# Design review: an antibody Fv against an anti-sigma factor

The target was an anti-sigma factor from Actinomycetota, possibly a single domain of the full protein. Its site combined charged strands with neighbouring loops and both ends of the chain.

Target sequence: MKADEITLTMPRDRAFYTVAHLVLGGLGIRLNLTIENLEDLQLALDAVLERVRETDEVTITLRLKGGEIETAIGPMRDGVGDELEASGGEEVGLRRILDTLVDRVELSPGEGGDWVKLTKAVEVRSE

Starting Fv: VH: QITLKESGPTLVKPTQTLTLTCTFSGFEKNYINVFDSWIRQPPGKALEWLALIDDDDEKLNNPSLKSRLTVTKDTSKNQVVLTMTNMDPVDTATYYCARGYAGEGAEYWGQGTLVTVSS VL: DIQMTQSPSSLSTSVGDRVTITCRASQGIKKYLAWYQQKPGKAPKLLIYEAFWLGSGVASRFSGSGSGTDFTFTISSLQPEDVATYFCQQVYSDNWTFGQGTKLEIK

Predicted complex (target, then binder):
């Protein structure tokens, strides 16, 4: 038994964010996600990708687990953890943005740097 | 809220067949991409994986015990059943059921049930 | 099938010390390794999955690393409640074997 997991590794370049959206869109169709869930995930992914700094590549993994979809983004150099823990000031922080879009935001050290995991409860269509 | 509970006999004679039932409660109906496992642990010894069954009714048995093990699933009762034939005193152990996601290991465990095999 | 060799088999150390336990697979298992804590009379508790992700509610002093065949589990600063036996498990393929365990005690 192997995990159902889809992985995309791409250059850290805004030109490639559209590719990530297309992959997520294709997965959304395959998994029968609602349009609202897909849009929320795409916005959350964008919010994280806009904060990725000082890396050449980013890897995005997607898993459907127990009525939730998990999206892991990394590796990230220093700074994203600080942005997740930093709130307030004059602008809306990354954690506040993510909290409006997904149900859980986790940070973990991993291979090559920090990884962010986004978890959203979804209603999976059974057709 | 989420619980797993092993049930079945606690004393079995050599050569008898052991049947253990794991009952799951508190999981949502769309809880998918999981596997359900049986694991045993002889007193004071290491954990030994016995068998599993997944959402698609695919099964794996520990090859050293393969001919003795049958695992089945009854989704209408939220149960997974282990049958182990020809019990021997060396099979005395605490038997656990567990549930997890493929590739991650088992997040949920029952409390375990001690099964003693003796004359 | 895949054998998991865990070391040391037992360890005794002081509160506040850094603890390191290793697990070696007989063949490559990529990231598919779990670490468990088991206290006497209790079922195992999943601490780490996919080599480095912390399980839900698991304290940040626990960490894992490695891929392929060599894996490390670390407690950054040992606490009294960490006295337990620790197991690794490969969940890559086949019979999902466990390591033999490491018994951790406080001096």

All structures and binding outcomes described here came from computation, and none was measured. HC and LC mark the antibody's heavy and light chains, and numbering is sequential along each chain.

In the starting model, the heavy-chain CDR loops met target R63 through G66 and the N-terminus, while the light chain reached target E5, R63, S108 through G110, W115 and K117. Each variant was compared with its parent, the best design up to that point.

## LC E50Q+W53K

LC E50Q+W53K, in CDR-L2, gave a large predicted loss. In the parent, LC E50 formed a salt bridge with target R63 despite lying near the like-charged target E5, and LC W53 rested against target S108, W115 and K117.

The variant could not be placed reliably. Glutamine gave up the charge needed for the bridge, and lysine replaced a broad ring with a positive charge near target K117. Either could have caused the loss.

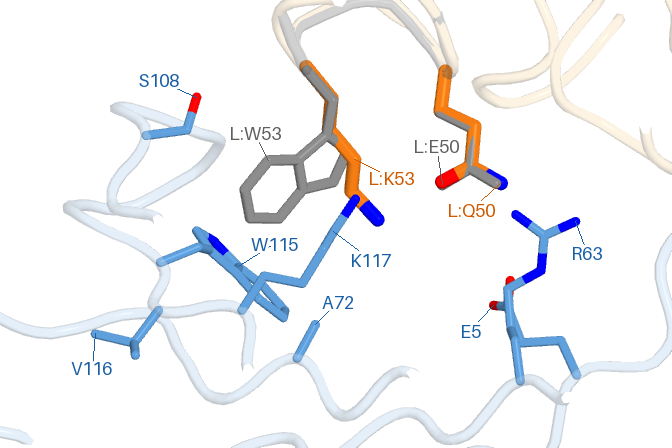
LC E50Q+W53K laid onto the parent's pose near target E5, R63, W115 and K117, with old side chains gray, new ones orange and target residues blue. In every panel, a dashed line is a polar contact in that particular model; the text follows the consensus of the predictions, so the two can differ.

## HC E58M

Computed binding went down with HC E58M. The CDR-H2 glutamate had lain against target M1. Pairing methionines might seem a natural hydrophobic match, but the variant's position was too uncertain to show whether they met or to explain the loss.

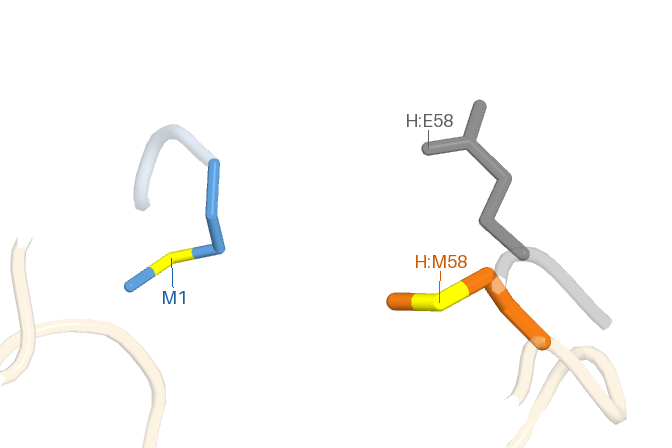
HC E58M beside target M1.

## HC E58K

HC E58K left computed binding about the same, and the edit was not kept. Lysine touched target M1 as glutamate had, while hydrogen bonds appeared from HC N33 to target D4 and from the LC L54 backbone to target S108. Taken with the methionine result, this suggested that polarity here mattered more than the sign of the charge.

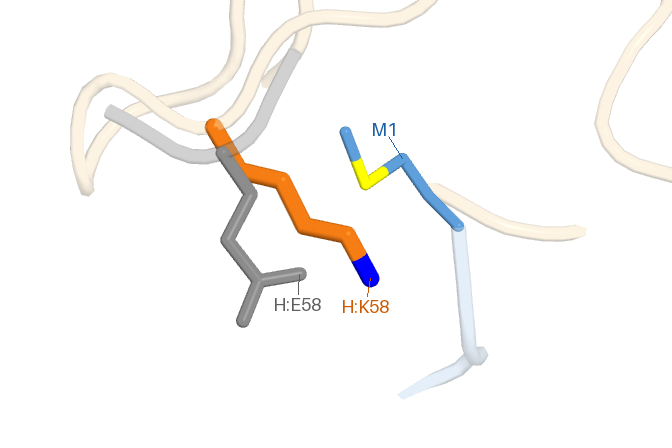
HC E58K beside target M1.

## LC F52L+Y92F

The pair LC F52L+Y92F produced a predicted loss. LC F52 had covered target P109, G110 and W115, with a backbone hydrogen bond to target S108, whereas LC Y92 in CDR-L3 only grazed target K2. No dependable pose emerged. Losing the flat ring at LC 52 was a plausible cause, but the missing hydroxyl at LC 92 could also have contributed.

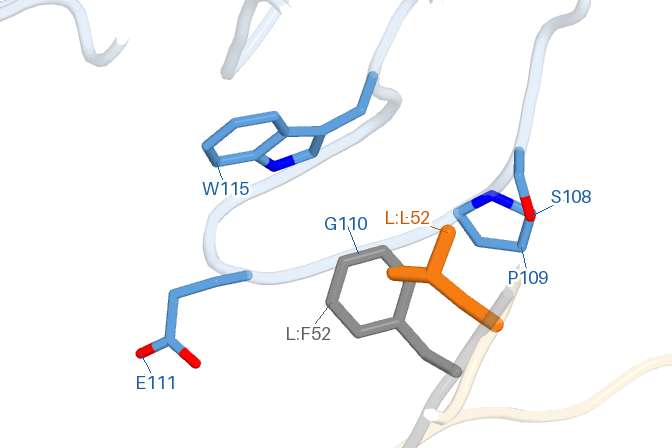
LC F52L with target S108 through E111 and W115.

## HC Y101E

With HC Y101E, computed binding went down sharply. This CDR-H3 tyrosine had rested on target K65 and G66. Glutamate could in principle pair with the lysine, but the model gave no trustworthy arrangement for it. The ring probably supplied a packing surface that a small, charged group could not replace.

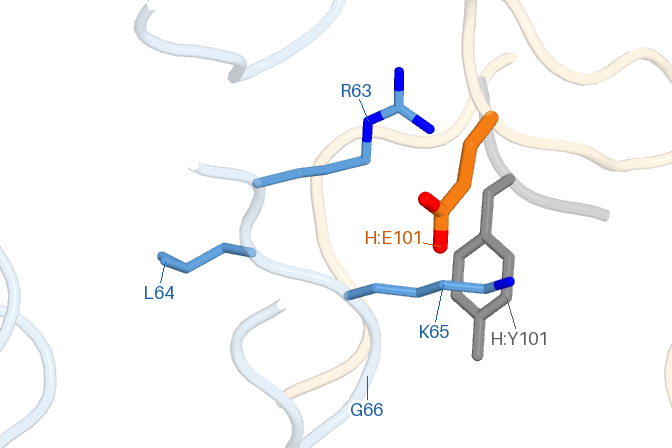
HC Y101E alongside target R63 through G66.

## LC Y92K

LC Y92K brought a predicted loss, leaving the starting design as the parent. The tyrosine had made only marginal contact with target K2, and the lysine's contacts could not be established. Repulsion from target K2 was possible, although the contacts did not settle the cause.

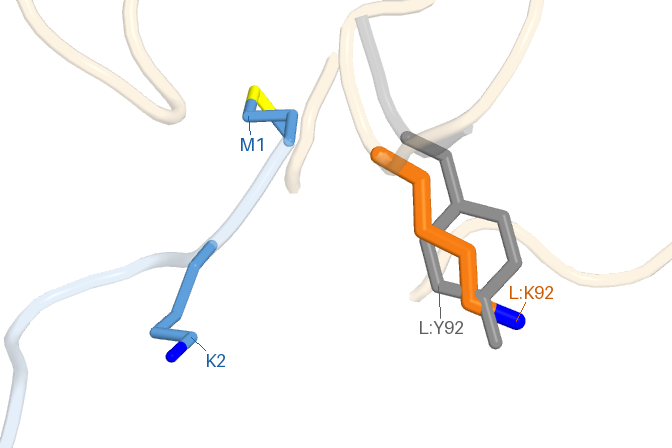
LC Y92K near target M1 and K2.

## HC I32Y+E104D

HC I32Y+E104D gave a predicted gain and became the parent. In CDR-H1, HC Y32 preserved the isoleucine's contact with target L64 and its backbone-to-backbone hydrogen bond with target G66. In CDR-H3, HC D104 retained the salt bridges to target R63 and K65, but no longer packed against them or sat close to target E70.

The shorter acid may have eased repulsion from target E70, and the larger ring may have filled its space better. Because the edits came together, neither could be credited alone.

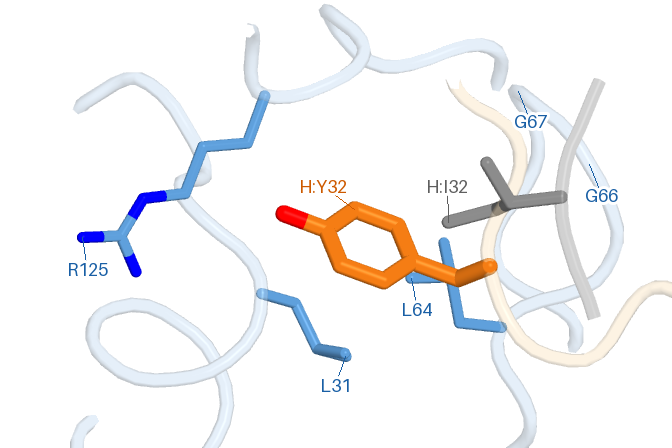
HC I32Y among target L31, L64, G66, G67 and R125.

## HC D56E

Computed binding went up with HC D56E, which was carried forward. The CDR-H2 aspartate had no consistent target contact, and the longer glutamate just reached target R125. Elsewhere, HC N30 gained packing against target R125 and a hydrogen bond to its backbone, and HC Y31 met target G67. Given how light the direct contact was, the benefit may have come from this closer seating of CDR-H1.

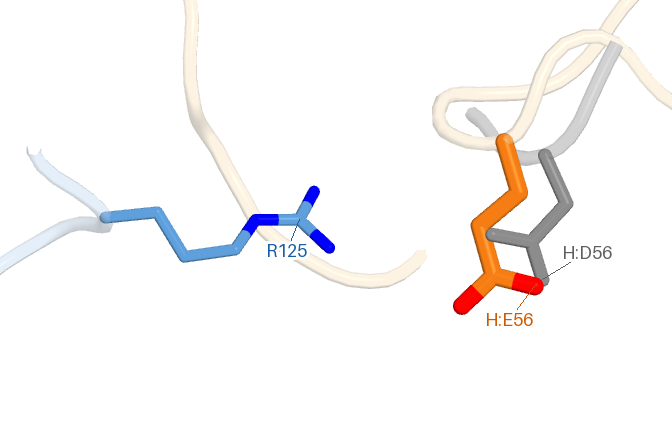
HC D56E near target R125.

## HC A102V

HC A102V yielded a predicted gain and was kept. Alanine and valine both made a backbone hydrogen bond from CDR-H3 to target R63, but valine also reached target M1. Its branched side chain probably helped by adding hydrophobic contact while leaving the backbone interaction intact.

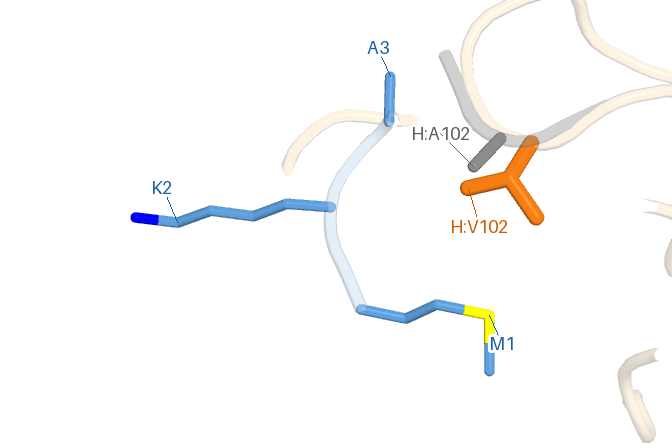
HC A102V with target M1, K2 and A3.

## HC D104G

A large predicted loss followed HC D104G. The aspartate's salt bridges to target R63 and K65 disappeared, glycine made no lasting contact, and the pose shifted. HC Y101 picked up target R63 and HC V102 picked up target K2 and A3, while HC N30 lost its packing with target R125 and E127, and HC Y31 left target G67. The acid appeared to anchor the pose, though glycine's flexibility may also have loosened the loop.

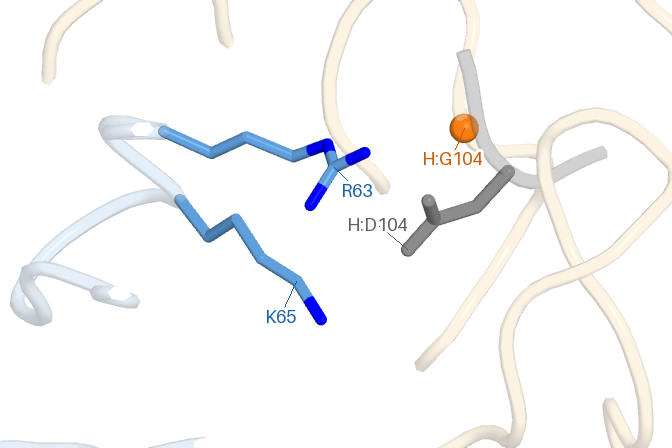
HC D104G with target R63 and K65.

## HC N33Y

HC N33Y sent computed binding far down. The CDR-H1 asparagine had hydrogen-bonded to the backbone of target L64. Tyrosine instead bonded to target D4 and pressed against target D4 and L64. Elsewhere, HC V102 gained contact with target K2 and LC F52 with target P109, while LC E50 lost its packing against target R63. The added contacts apparently could not replace a compact amide positioned to bond with the target's backbone.

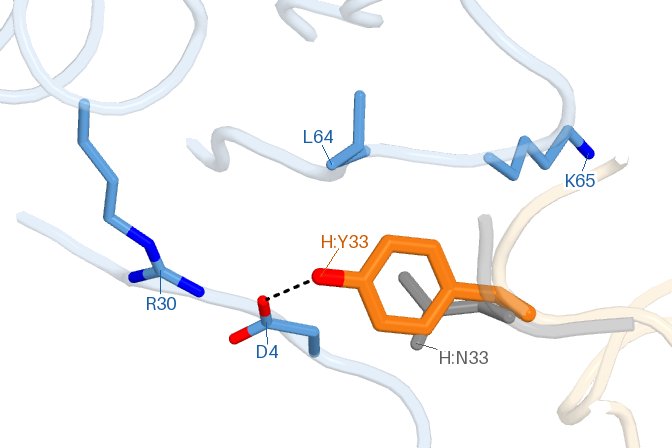
HC N33Y among target D4, R30, L64 and K65.

## HC Y32N

The HC Y32N variant showed a predicted loss. In this parent, the tyrosine spanned target L64, V124 and R125. Asparagine kept the L64 contact and the backbone pairing with target G66, even adding packing and a hydrogen bond at G66, but missed V124 and R125. HC N30 also lost its packing with target R125 and E127, as did HC Y31 with target G67. The ring's reach toward the target's C-terminal tail therefore seemed worth more than the extra hydrogen bond.

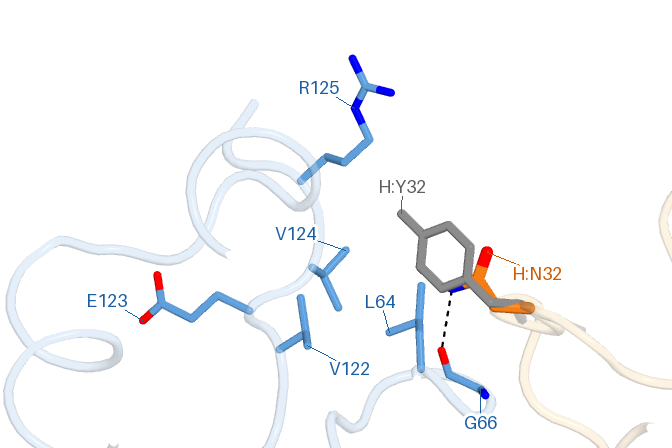
HC Y32N with target L64, G66 and V122 through R125.

## LC Y49I

LC Y49I made no appreciable difference to computed binding and was not adopted. The framework tyrosine had hydrogen-bonded to target K117, whereas isoleucine only brushed target K65 and K117. HC Y32 gained contact with target L31 and LC F52 with target P109, while HC N30 left target E127. Either the hydrogen bond contributed little or these adjustments offset its removal.

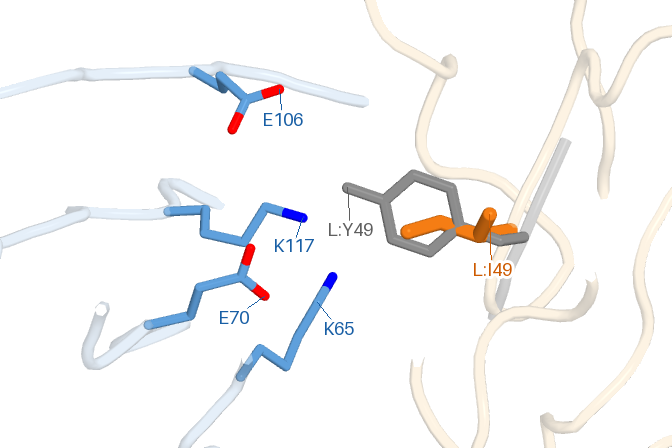
LC Y49I near target K65, E70, E106 and K117.

## HC V102I

Computed binding held roughly steady with HC V102I, so valine stayed. Isoleucine reproduced the contact with target M1 and the backbone hydrogen bond to target R63. Its extra carbon found no new partner, suggesting that valine already reached far enough.

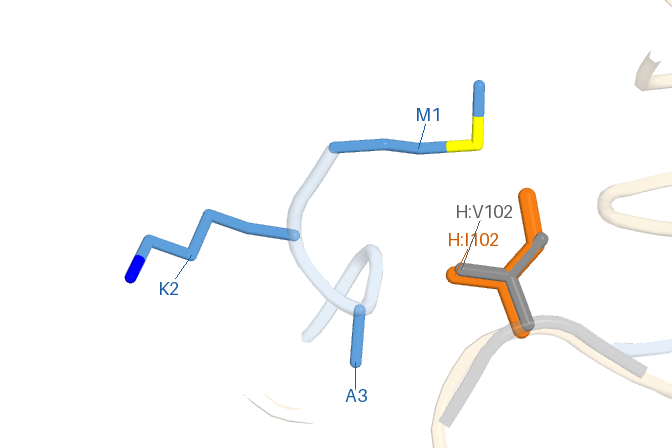
HC V102I with target M1, K2 and A3.

## The final design: HC I32Y+D56E+A102V+E104D

The best design carried HC I32Y+D56E+A102V+E104D with an unchanged light chain. It showed a large predicted gain over the start, and its interface was modelled with confidence.

Final Fv: VH: QITLKESGPTLVKPTQTLTLTCTFSGFEKNYYNVFDSWIRQPPGKALEWLALIDDEDEKLNNPSLKSRLTVTKDTSKNQVVLTMTNMDPVDTATYYCARGYVGDGAEYWGQGTLVTVSS VL: DIQMTQSPSSLSTSVGDRVTITCRASQGIKKYLAWYQQKPGKAPKLLIYEAFWLGSGVASRFSGSGSGTDFTFTISSLQPEDVATYFCQQVYSDNWTFGQGTKLEIK

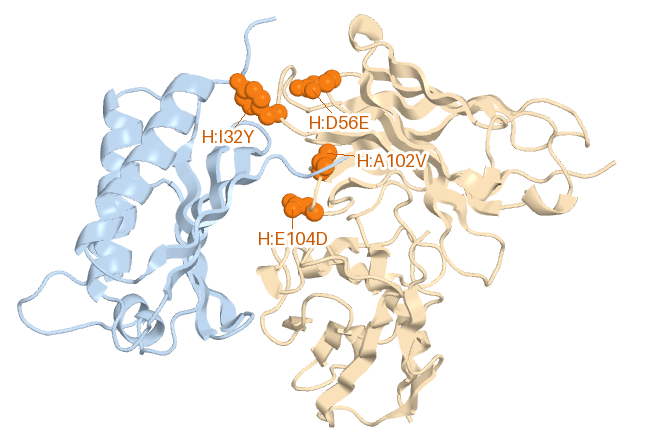
The whole final complex, with the target pale blue, the binder pale orange and side chains that differ from the start as orange spheres.

## What this target wants from a binder

The predictions favored a close fit along target R63 through G66: an acid at HC 104 for R63 and K65, an aromatic ring at HC 101 over K65 and G66, and a small amide at HC 33 for the L64 backbone. Around that core, they favored valine or isoleucine at HC 102 against target M1, a large side chain such as tyrosine at HC 32 reaching target V124 and R125, and glutamate at HC 56 near R125.

On the light chain, keeping LC E50 for target R63 and the rings of LC F52 and W53 around target W115 looked prudent, although none was edited alone. HC 58 tolerated either charge, and LC 49 accepted isoleucine. The predictions argued against methionine at HC 58 and lysine at LC 92 and, more strongly, against removing the HC 104 acid, trading the HC 101 ring for glutamate, or putting a bulky ring at HC 33.